# Design review: a helical minibinder for a hemerythrin domain-containing protein

The target is a hemerythrin domain-containing protein from Actinomycetes, or possibly one domain of it: MTMADSRDMVGAHDMFRLHFGALPGLVRGVAPGDTERAAIVSEHAQLLTVLIDGHHGAEDDHVWPKLHARCPDQVQTLVSTMEAQHTQIHGALEELAAGAQRWAASADQAERESLAAVAERLDAALIEHFALEEARVLTLIDAYLTDEEWKASVASSAVKLTPDQSVLAVGMLIDRADESMREILREGAPPEFWEEARPAALRAYRSYAERVYR

The starting binder has 71 residues in three helices: SERIRRLSEKIAEKLDEFLEKAKESGIPPSKLNFVILMVAYLKAKLEAATTDEELEAILVKLEEIKEEVSR

Here is the predicted structure of the unmutated complex.
């Protein structure tokens, strides 16, 4: 029986840190009334929301229940803290989505500032959550979940993505991947397929990123 | 041409259907990432395709990918 290797969580977090960290500045960089740019940045915020909801939903469904059932009593408060942070983050994501939708309609300056403030609060909450999770929870996952259970959790994070969103998510992961994450991404493909397909995924992401970050 | 455009749309639907089925099938995430990468690759080739031969090659490659995922 092989236990989980949760290193791929760090790769997902690196991608989220990059994009959520940049979001307040992207919002503030849109001139009032520029509805074309506001729509692009709003679409990006919606994509990030879908991606992180998938990531947290997988943990809520597959990880926390198993840790509650299997971990010692002294760890239970930590797991409950993770769940509470997910609830707080979900609330901020709802505010972000609603604010992005309102702002996209007219690129109003007051809506822009309100949205940027939500994005800043969300970024701070994610930084705190990812840091605690990486410091304290990955070792619990590796100790108390099997590799099969962990992989089922990871696979479930993609279920609600559209095909185009799935391609962008993989491109974002590849773009931020360190060597450890690259090894994990390569496990599913014979080497010739990986080298054949990797450039296309990166081109799709880079085309998307040029729209958003320009 | 109108025929190439219609065939391309049908192939794009097949690629999307394959990916959606893979997401729901319970395959390991490493194989799911492989499916996602190959769908991106085939979509890029589909966008560049202008002949029946190019479209058929994409369908043949899709069947090869389906076989590889099943191993």
């Amino acid at each position: 029986m092989t236990m989980a290797d949760s290193r791929d969580m760090v790769g997902a977090h690196d991608m989220f840190r990059l994009h959520f960290g940049a979001l307040p500045g992207l919002v503030r960089g849109v001139a009032p009334g520029d509805t074309e740019r506001a729509a692009i940045v709003s679409e990006h915020a919606q994509l990030l929301t879908v991606l992180i909801d998938g990531h947290h939903g997988a943990e809520d469904d597959h990880v926390w229940p198993k840790l509650h059932a299997r971990c010692p009593d002294q760890v239970q408060t930590l797991v409950s803290t993770m769940e509470a942070q997910h609830t707080q983050i979900h609330g901020a994501l709802e505010e972000l989505a609603a604010g992005a939708q309102r702002w996209a309609a007219s690129a109003d300056q007051a809506e822009r500032e309100s949205l940027a403030a939500v994005a800043e609060r969300l970024d701070a909450a994610l930084i705190e959550h990812f840091a605690l999770e990486e410091a304290r929870v990955l070792t619990l996952i590796d100790a108390y979940l099997t590799d099969e259970e962990w992989k089922a959790s990871v696979a479930s994070s993609a279920v609600k993505l559209t095909p185009d969103q799935s391609v962008l998510a993989v491109g974002m992961l590849i773009d931020r991947a360190d060597e450890s994450m690259r090894e994990i991404l390569r496990e599913g493909a014979p080497p010739e397929f990986w080298e054949e397909a990797r450039p296309a995924a990166l081109r799709a992401y880079r085309s998307y990123a040029e729209r958003v970050y320009r | 041409s109108e025929r190439i455009r219609r065939l391309s749309e049908k192939i794009a639907e097949k690629l999307d259907e394959f990916l959606e089925k893979a997401k729901e099938s319970g395959i390991p995430p490493s194989k799911l990432n492989f499916v996602i990468l190959m769908v991106a690759y085939l979509k890029a080739k589909l966008e560049a395709a202008t002949t029946d031969e190019e479209l058929e090659a994409i369908l043949v490659k899709l069947e090869e990918i389906k076989e590889e995922v099943s191993r």

The site runs from Lys151 to about Arg203 of the target, across helices and the loops that join them. It offers nonpolar side chains such as Pro163, Val167, Val170, Phe193 and Trp194, along with charged ones such as Lys151, Asp164, Glu196 and Arg203. The binder lays helix 2 across this surface, with helix 1 beside the target's Pro163 and helix 3 beside its Phe193. All structures and effects on binding described here are a model's informed guesses, computed rather than measured.

## Helix 3 and the start of helix 2

The first mutant, I65V, shortens an isoleucine in binder helix 3 that has no consistent contact with the target. This mutation is expected to leave affinity essentially intact. Val65 only grazes the target's Phe193, so the missing methyl group probably matters little. The starting design is kept.

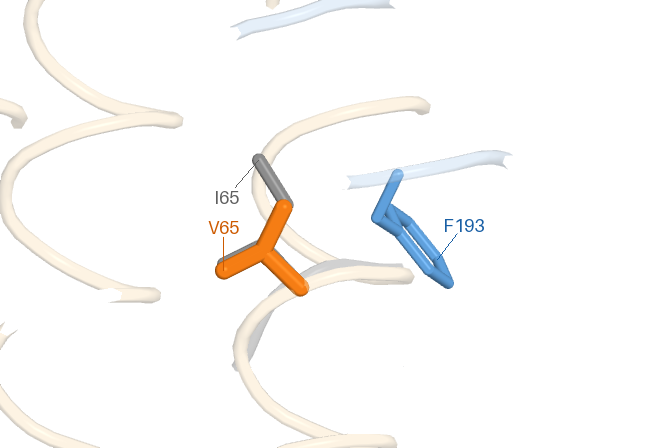
I65V near target Phe193, with the old side chain in gray, the new one in orange and the target in blue. Throughout, dashed lines are the polar contacts of just the one model drawn; the text counts only contacts that most of the models share.

P29Q replaces the proline at the start of binder helix 2, which rests against the target's Lys151, Val154 and Ala155. Should it be made, recognition of the target is predicted to deteriorate sharply. The mutant cannot be placed reliably on the target, so its contacts are unknown. Proline suits the first turn of a helix and presents a compact, rigid ring, and a flexible, polar glutamine may give up both advantages. Pro29 stays.

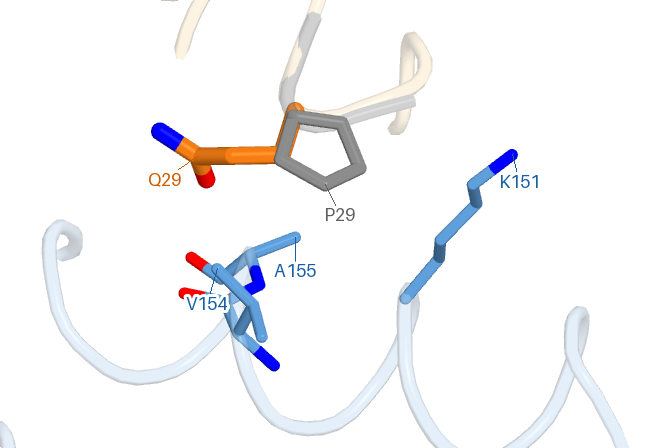
P29Q with target Lys151, Val154 and Ala155.

## Helix 1 and the middle of the interface

K23H alters a lysine in binder helix 1 that lies against the target's Val159 and hydrogen bonds to its Ser166 and the backbone of its Leu161. For this mutant, predicted affinity falls relative to the best design so far. His23 keeps the bond to Ser166, but leaves Val159 and Leu161 for the target's Ala158, touching it and bonding to its backbone. A shorter, mostly neutral ring is probably a poor substitute for lysine's reach and charge, and the mutation is dropped.

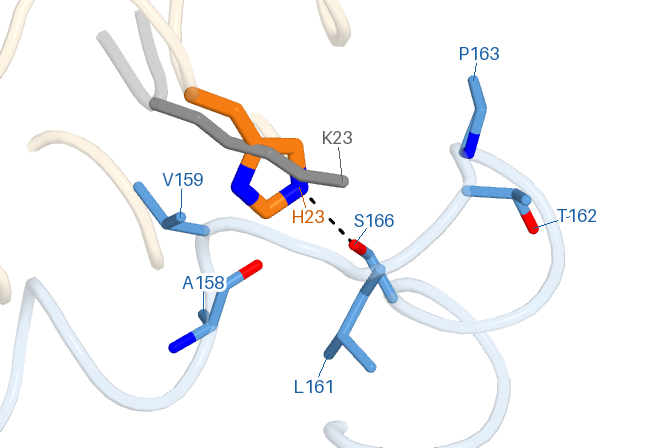
K23H with target Ala158, Val159, Leu161, Thr162, Pro163 and Ser166.

The next mutant combines A44D with I65V. Ala44, in binder helix 2, just brushes the target's Ala200, while Ile65 has no regular partner. In silico, the pair should raise affinity for the target. Asp44 forms a salt bridge with the target's Arg203, and Val65 again grazes Phe193. Since I65V alone makes little difference, the gain most likely comes from giving that arginine a partner. Both mutations are carried forward in the new best design so far.

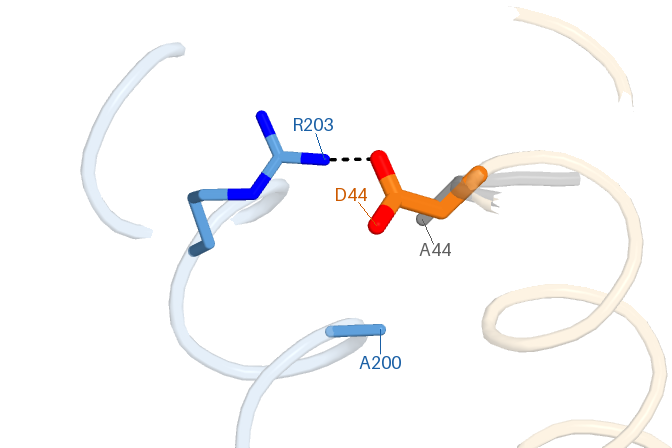
A44D with target Ala200 and Arg203.

E20M and A40W come together. Glu20, in binder helix 1, lightly touches the target's Val159, Leu161 and Pro163, and Ala40, in helix 2, sits against its Val167. These mutations are expected to lower affinity greatly. Met20 has no lasting contact, whereas Trp40 reaches from Val167 to the target's Ala200 and Ala204. Touching more of the target need not mean fitting it better: the bulky indole may prop helix 2 away from the surface. The loss of Glu20 could also contribute, and neither mutation is kept.

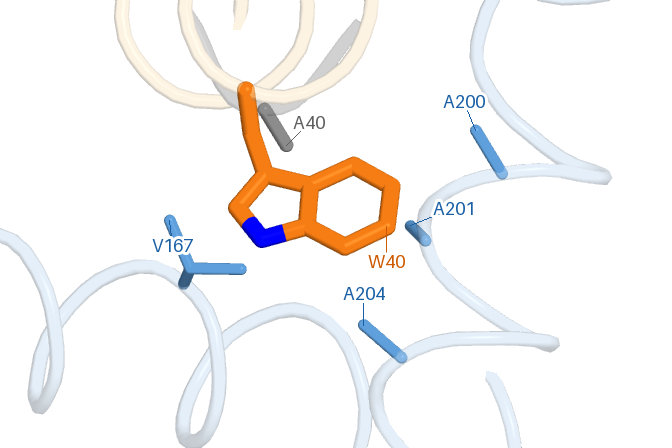
A40W with target Val167, Ala200, Ala201 and Ala204.

K23E reverses the charge of the binder lysine that meets the target's Val159, Leu161 and Ser166. Should it be made, modelled recognition deteriorates. Glu23 loses those contacts and merely skims the target's Pro163. The binder also shifts: its Ile36 meets Pro163 as its Asp16 leaves it, and its Pro29 trades the target's Lys151 and Val154 for Val159. Together with K23H, this suggests that the position needs a long, positive hydrogen bond donor that can reach the Leu161 backbone. Lys23 is retained.

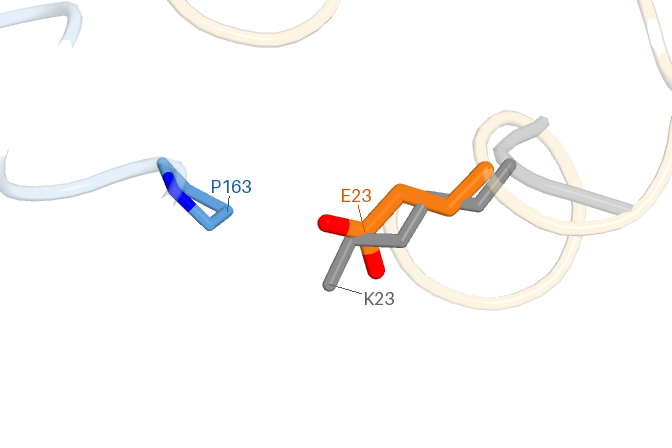
K23E near target Pro163, with the old binder laid onto the new pose.

## The patches around target Phe193, Val167 and Pro163

F34M and K61I change two binder residues that lean on the target's Phe193. Phe34, in helix 2, also touches the target's Ala189, and Lys61, in helix 3, forms a salt bridge with its Glu196. For this mutant, computed affinity stays about level with the best design so far. Met34 keeps both of those phenylalanine contacts, while Ile61 loses touch with the target. The binder's Val65 settles against Phe193, and its Lys23 loses the bond to Ser166. Methionine seems an adequate nonpolar substitute and the salt bridge dispensable, although opposing effects could be cancelling. The pair is not adopted.

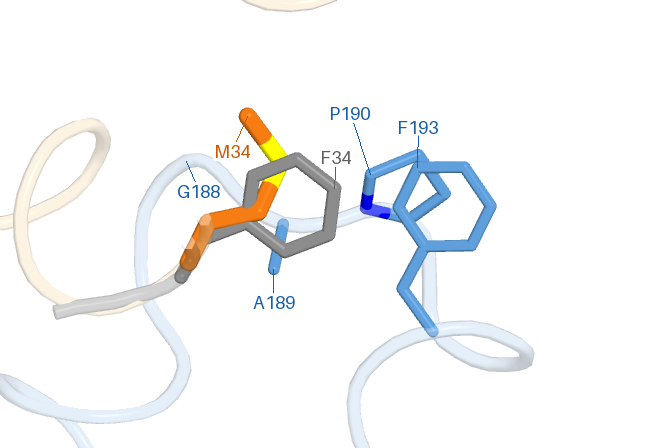
F34M with target Gly188, Ala189, Pro190 and Phe193.

E20R and A40S revisit the binder's Glu20, at the fringe of the target's Val159, Leu161 and Pro163, and its Ala40, against Val167. In silico, they should lower affinity. Arg20 finds no stable partner, and Ser40 still lies on Val167. A hydroxyl beside valine may pay for shedding water without gaining a hydrogen bond. However, both mutants at position 40 also remove Glu20, so the cause cannot be assigned to either position. Glu20 and Ala40 remain.

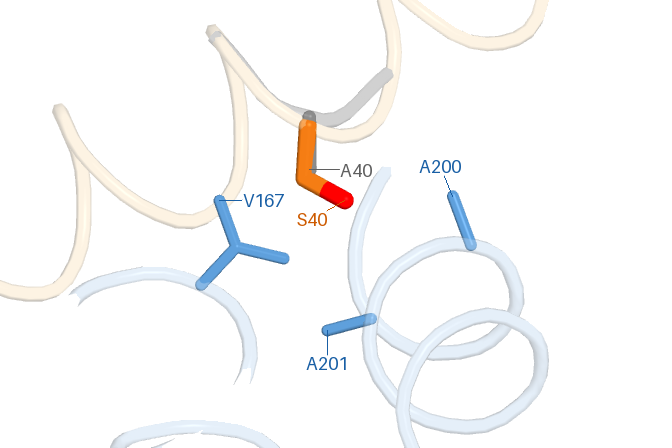
A40S with target Val167, Ala200 and Ala201.

L19N puts a polar amide in place of the helix 1 leucine that covers the target's Pro163. This mutation in the binder is expected to lower affinity. Asn19 scarcely reaches the proline, and the binder's Asp16 leaves it too. The salbridge partners Lys43 (binder) and Asp164 (target) separate, as do the binder's Pro29 and the target's Ala155. New contacts from the binder's Lys31 to Gly188 and its Met38 to Ala197 apparently do not compensate. Leucine probably steadies this edge through nonpolar contact with the proline ring, and it is kept.

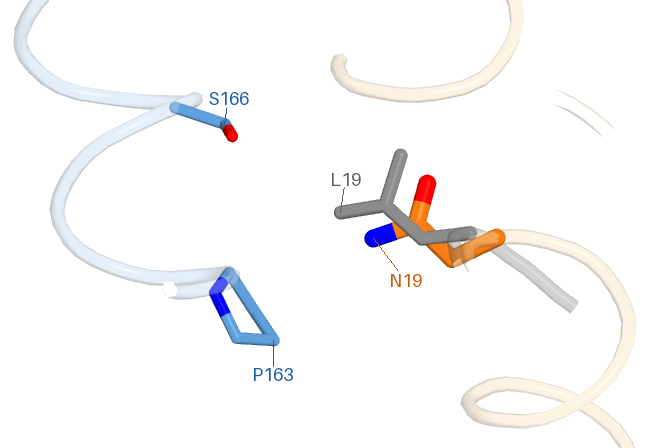
L19N with target Pro163 and Ser166.

## Along helix 2 and into helix 3

L37K introduces a charge where the binder's Leu37 nestles against the target's Val170 and Trp194. Should it be made, recognition is expected to deteriorate severely. No dependable bound arrangement emerges for this mutant. The likely reason is the cost of burying an ammonium group among nonpolar side chains at the center of the site. Leu37 stays.

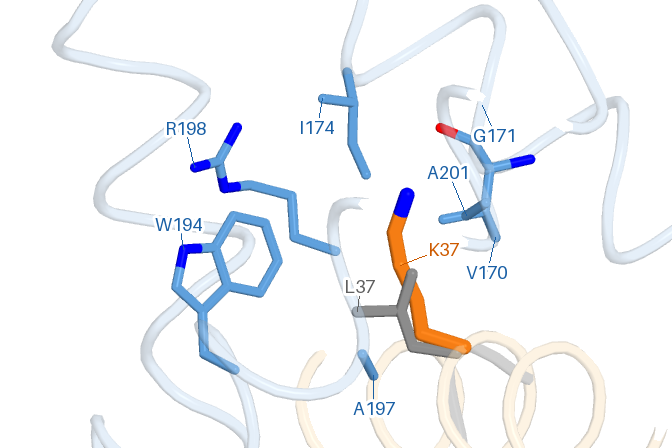
L37K laid onto the earlier design's pose, with target residues including Val170, Ile174, Trp194 and Ala197.

D44Q swaps the binder aspartate that pairs with the target's Arg203 for a longer, neutral amide. For this mutant, predicted affinity is roughly level with the best design so far. Gln44 hydrogen bonds to Arg203, rests on the target's Ala200 and bonds to its backbone. Elsewhere, the binder's Asn33 meets Leu185, and its Tyr41 loses a hydrogen bond to Glu196. A polar partner for Arg203 thus appears sufficient even without a negative charge. With no clear gain, Asp44 is retained.

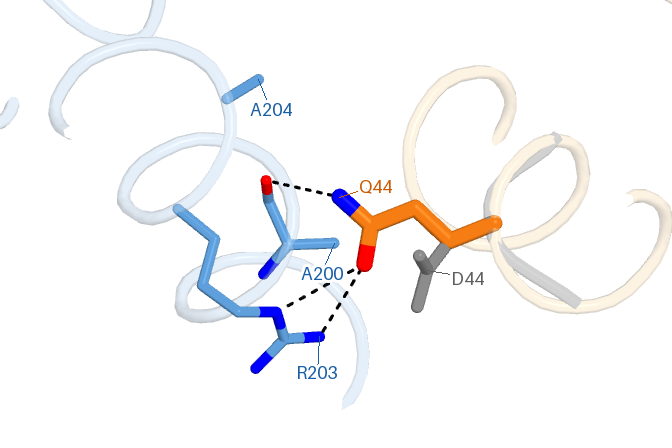
D44Q with target Ala200, Arg203 and Ala204.

D52E lengthens an acidic side chain in binder helix 3 that makes no sustained contact with the target. In silico, it should raise affinity. Glu52 does not engage the target either, but the binder's Leu37 now touches Ala197 and its Ala40 touches Ala201. Meanwhile, its Tyr41 loses the hydrogen bond to Glu196, and its Asp16 comes close to the like-charged Asp164. Glutamate generally favors helices more than aspartate does, which may help, but the contacts do not clearly explain the result. D52E joins A44D and I65V in the best design so far.

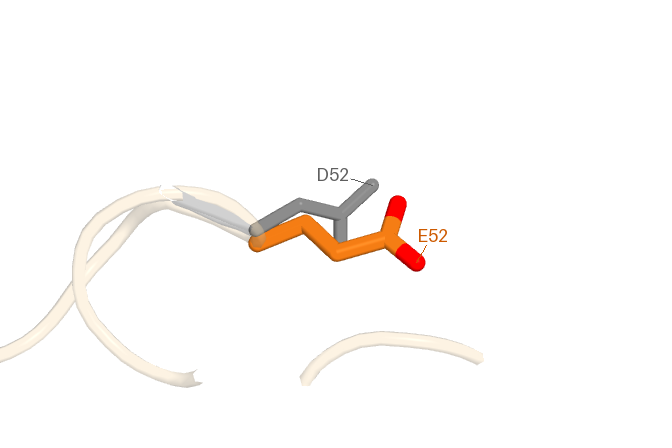
D52E with the old binder laid onto the new pose and no target residue close enough to draw.

## The binder's aromatic residues and the charged rim

D16E and Y41W enlarge two binder residues. Asp16, in helix 1, touches the target's Pro163 close to its Asp164, and Tyr41, in helix 2, lies across its Glu196, Ala197 and Ala200. Together they are expected to lower affinity substantially. Both new side chains keep their packing partners, and Glu16 no longer sits close to Asp164. However, the binder's Asp44 loses its packing against Ala200, as does its Lys61 against Phe193. The larger ring may displace its neighbors, though its effect cannot be separated from that of D16E. Both are discarded.

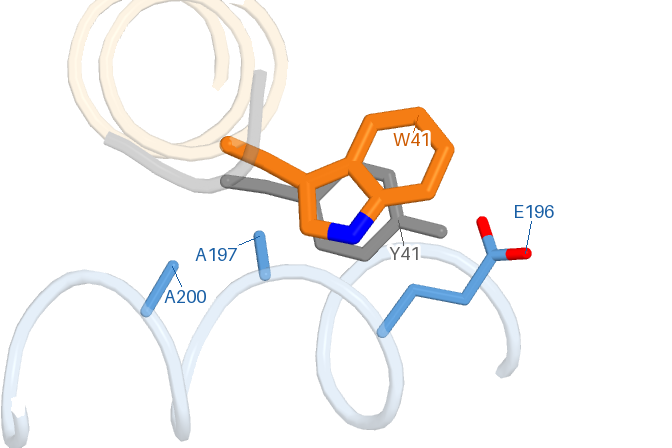
Y41W with target Glu196, Ala197 and Ala200.

S30N and F34W sit early in binder helix 2. Ser30 touches the target's Glu187, and Phe34 now fits against its Phe193 and the loop from Gly188 to Pro190. Should both be made, predicted recognition deteriorates steeply. Asn30 stays on Glu187, Trp34 keeps all its partners except Gly188, and the binder's Tyr41 slips off Ala200. Tryptophan may be too large for a space that accepts phenylalanine and apparently methionine, but Asn30 may share the responsibility. Neither is carried forward.

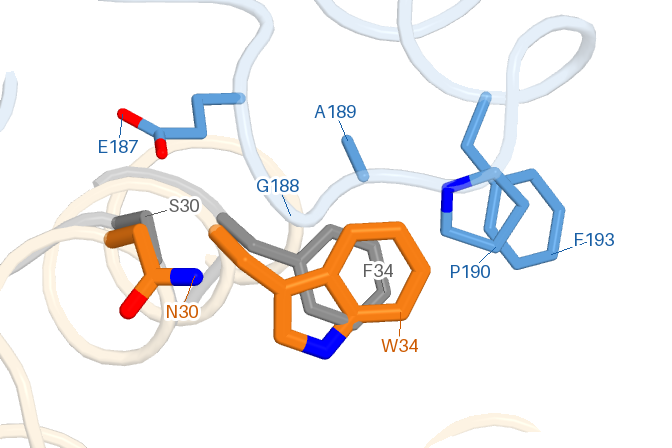
F34W and S30N with target Glu187, Gly188, Ala189, Pro190 and Phe193.

S30E places a longer, acidic side chain at the binder position where serine touches the target's Glu187. For this mutant, predicted affinity rises relative to the best design so far. Glu30 forms a salt bridge with the target's Lys151 while lying along its Glu187 and Gly188. Glutamate's length probably lets the carboxylate reach the lysine despite the acidic neighbor. The mutation is kept.

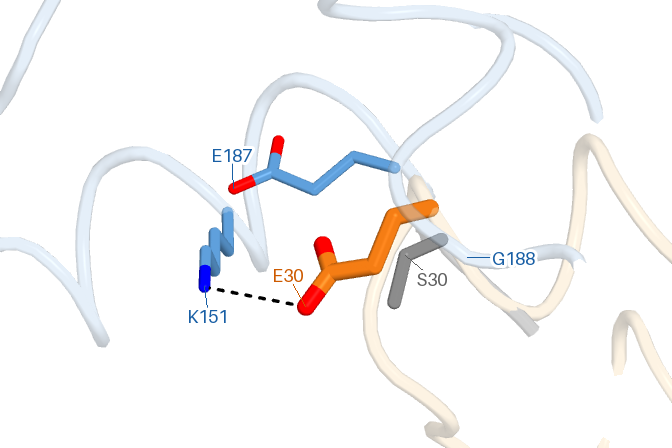
S30E with target Lys151, Glu187 and Gly188.

## The whole interface

The best design overall carries S30E, A44D, D52E and I65V. It is predicted to bind far better than the start, and its interface is modelled with confidence.

Its sequence is: SERIRRLSEKIAEKLDEFLEKAKESGIPPEKLNFVILMVAYLKDKLEAATTEEELEAILVKLEEVKEEVSR

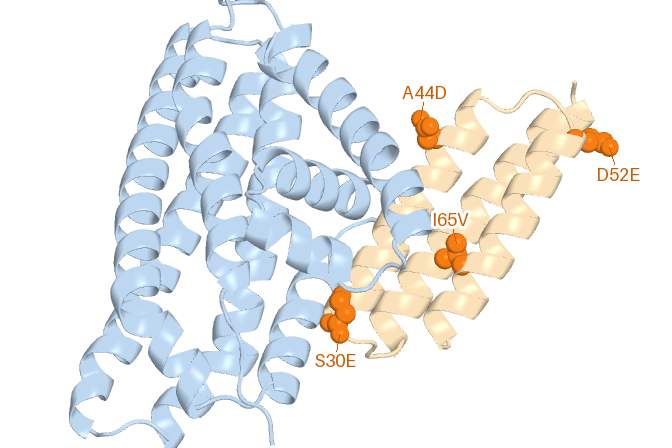
The final complex, with the target in pale blue, the binder in pale orange and the side chains that differ from the start as orange spheres.

The predictions favor a closely fitting, nonpolar face on binder helix 2, above all Leu37 against the target's Val170 and Trp194, and Pro29 against its Lys151 and Val154. On helix 1, they favor a nonpolar Leu19 over the target's Pro163 and a long, positive Lys23 reaching the backbone of its Leu161. At the rim, they reward partners for the target's basic residues: glutamate at binder position 30 for Lys151, and aspartate or glutamine at 44 for Arg203. Helix 3 looks more tolerant at 61 and 65, and Glu52 is preferred for reasons that remain uncertain.

They disfavor a buried charge at 37, polar amides at 19 and 29, and histidine or glutamate at 23. On the less direct evidence of paired mutations, it is safest to keep Glu20, a small nonpolar Ala40, Tyr41 and phenylalanine or methionine at 34, and to avoid tryptophan at 34, 40 and 41.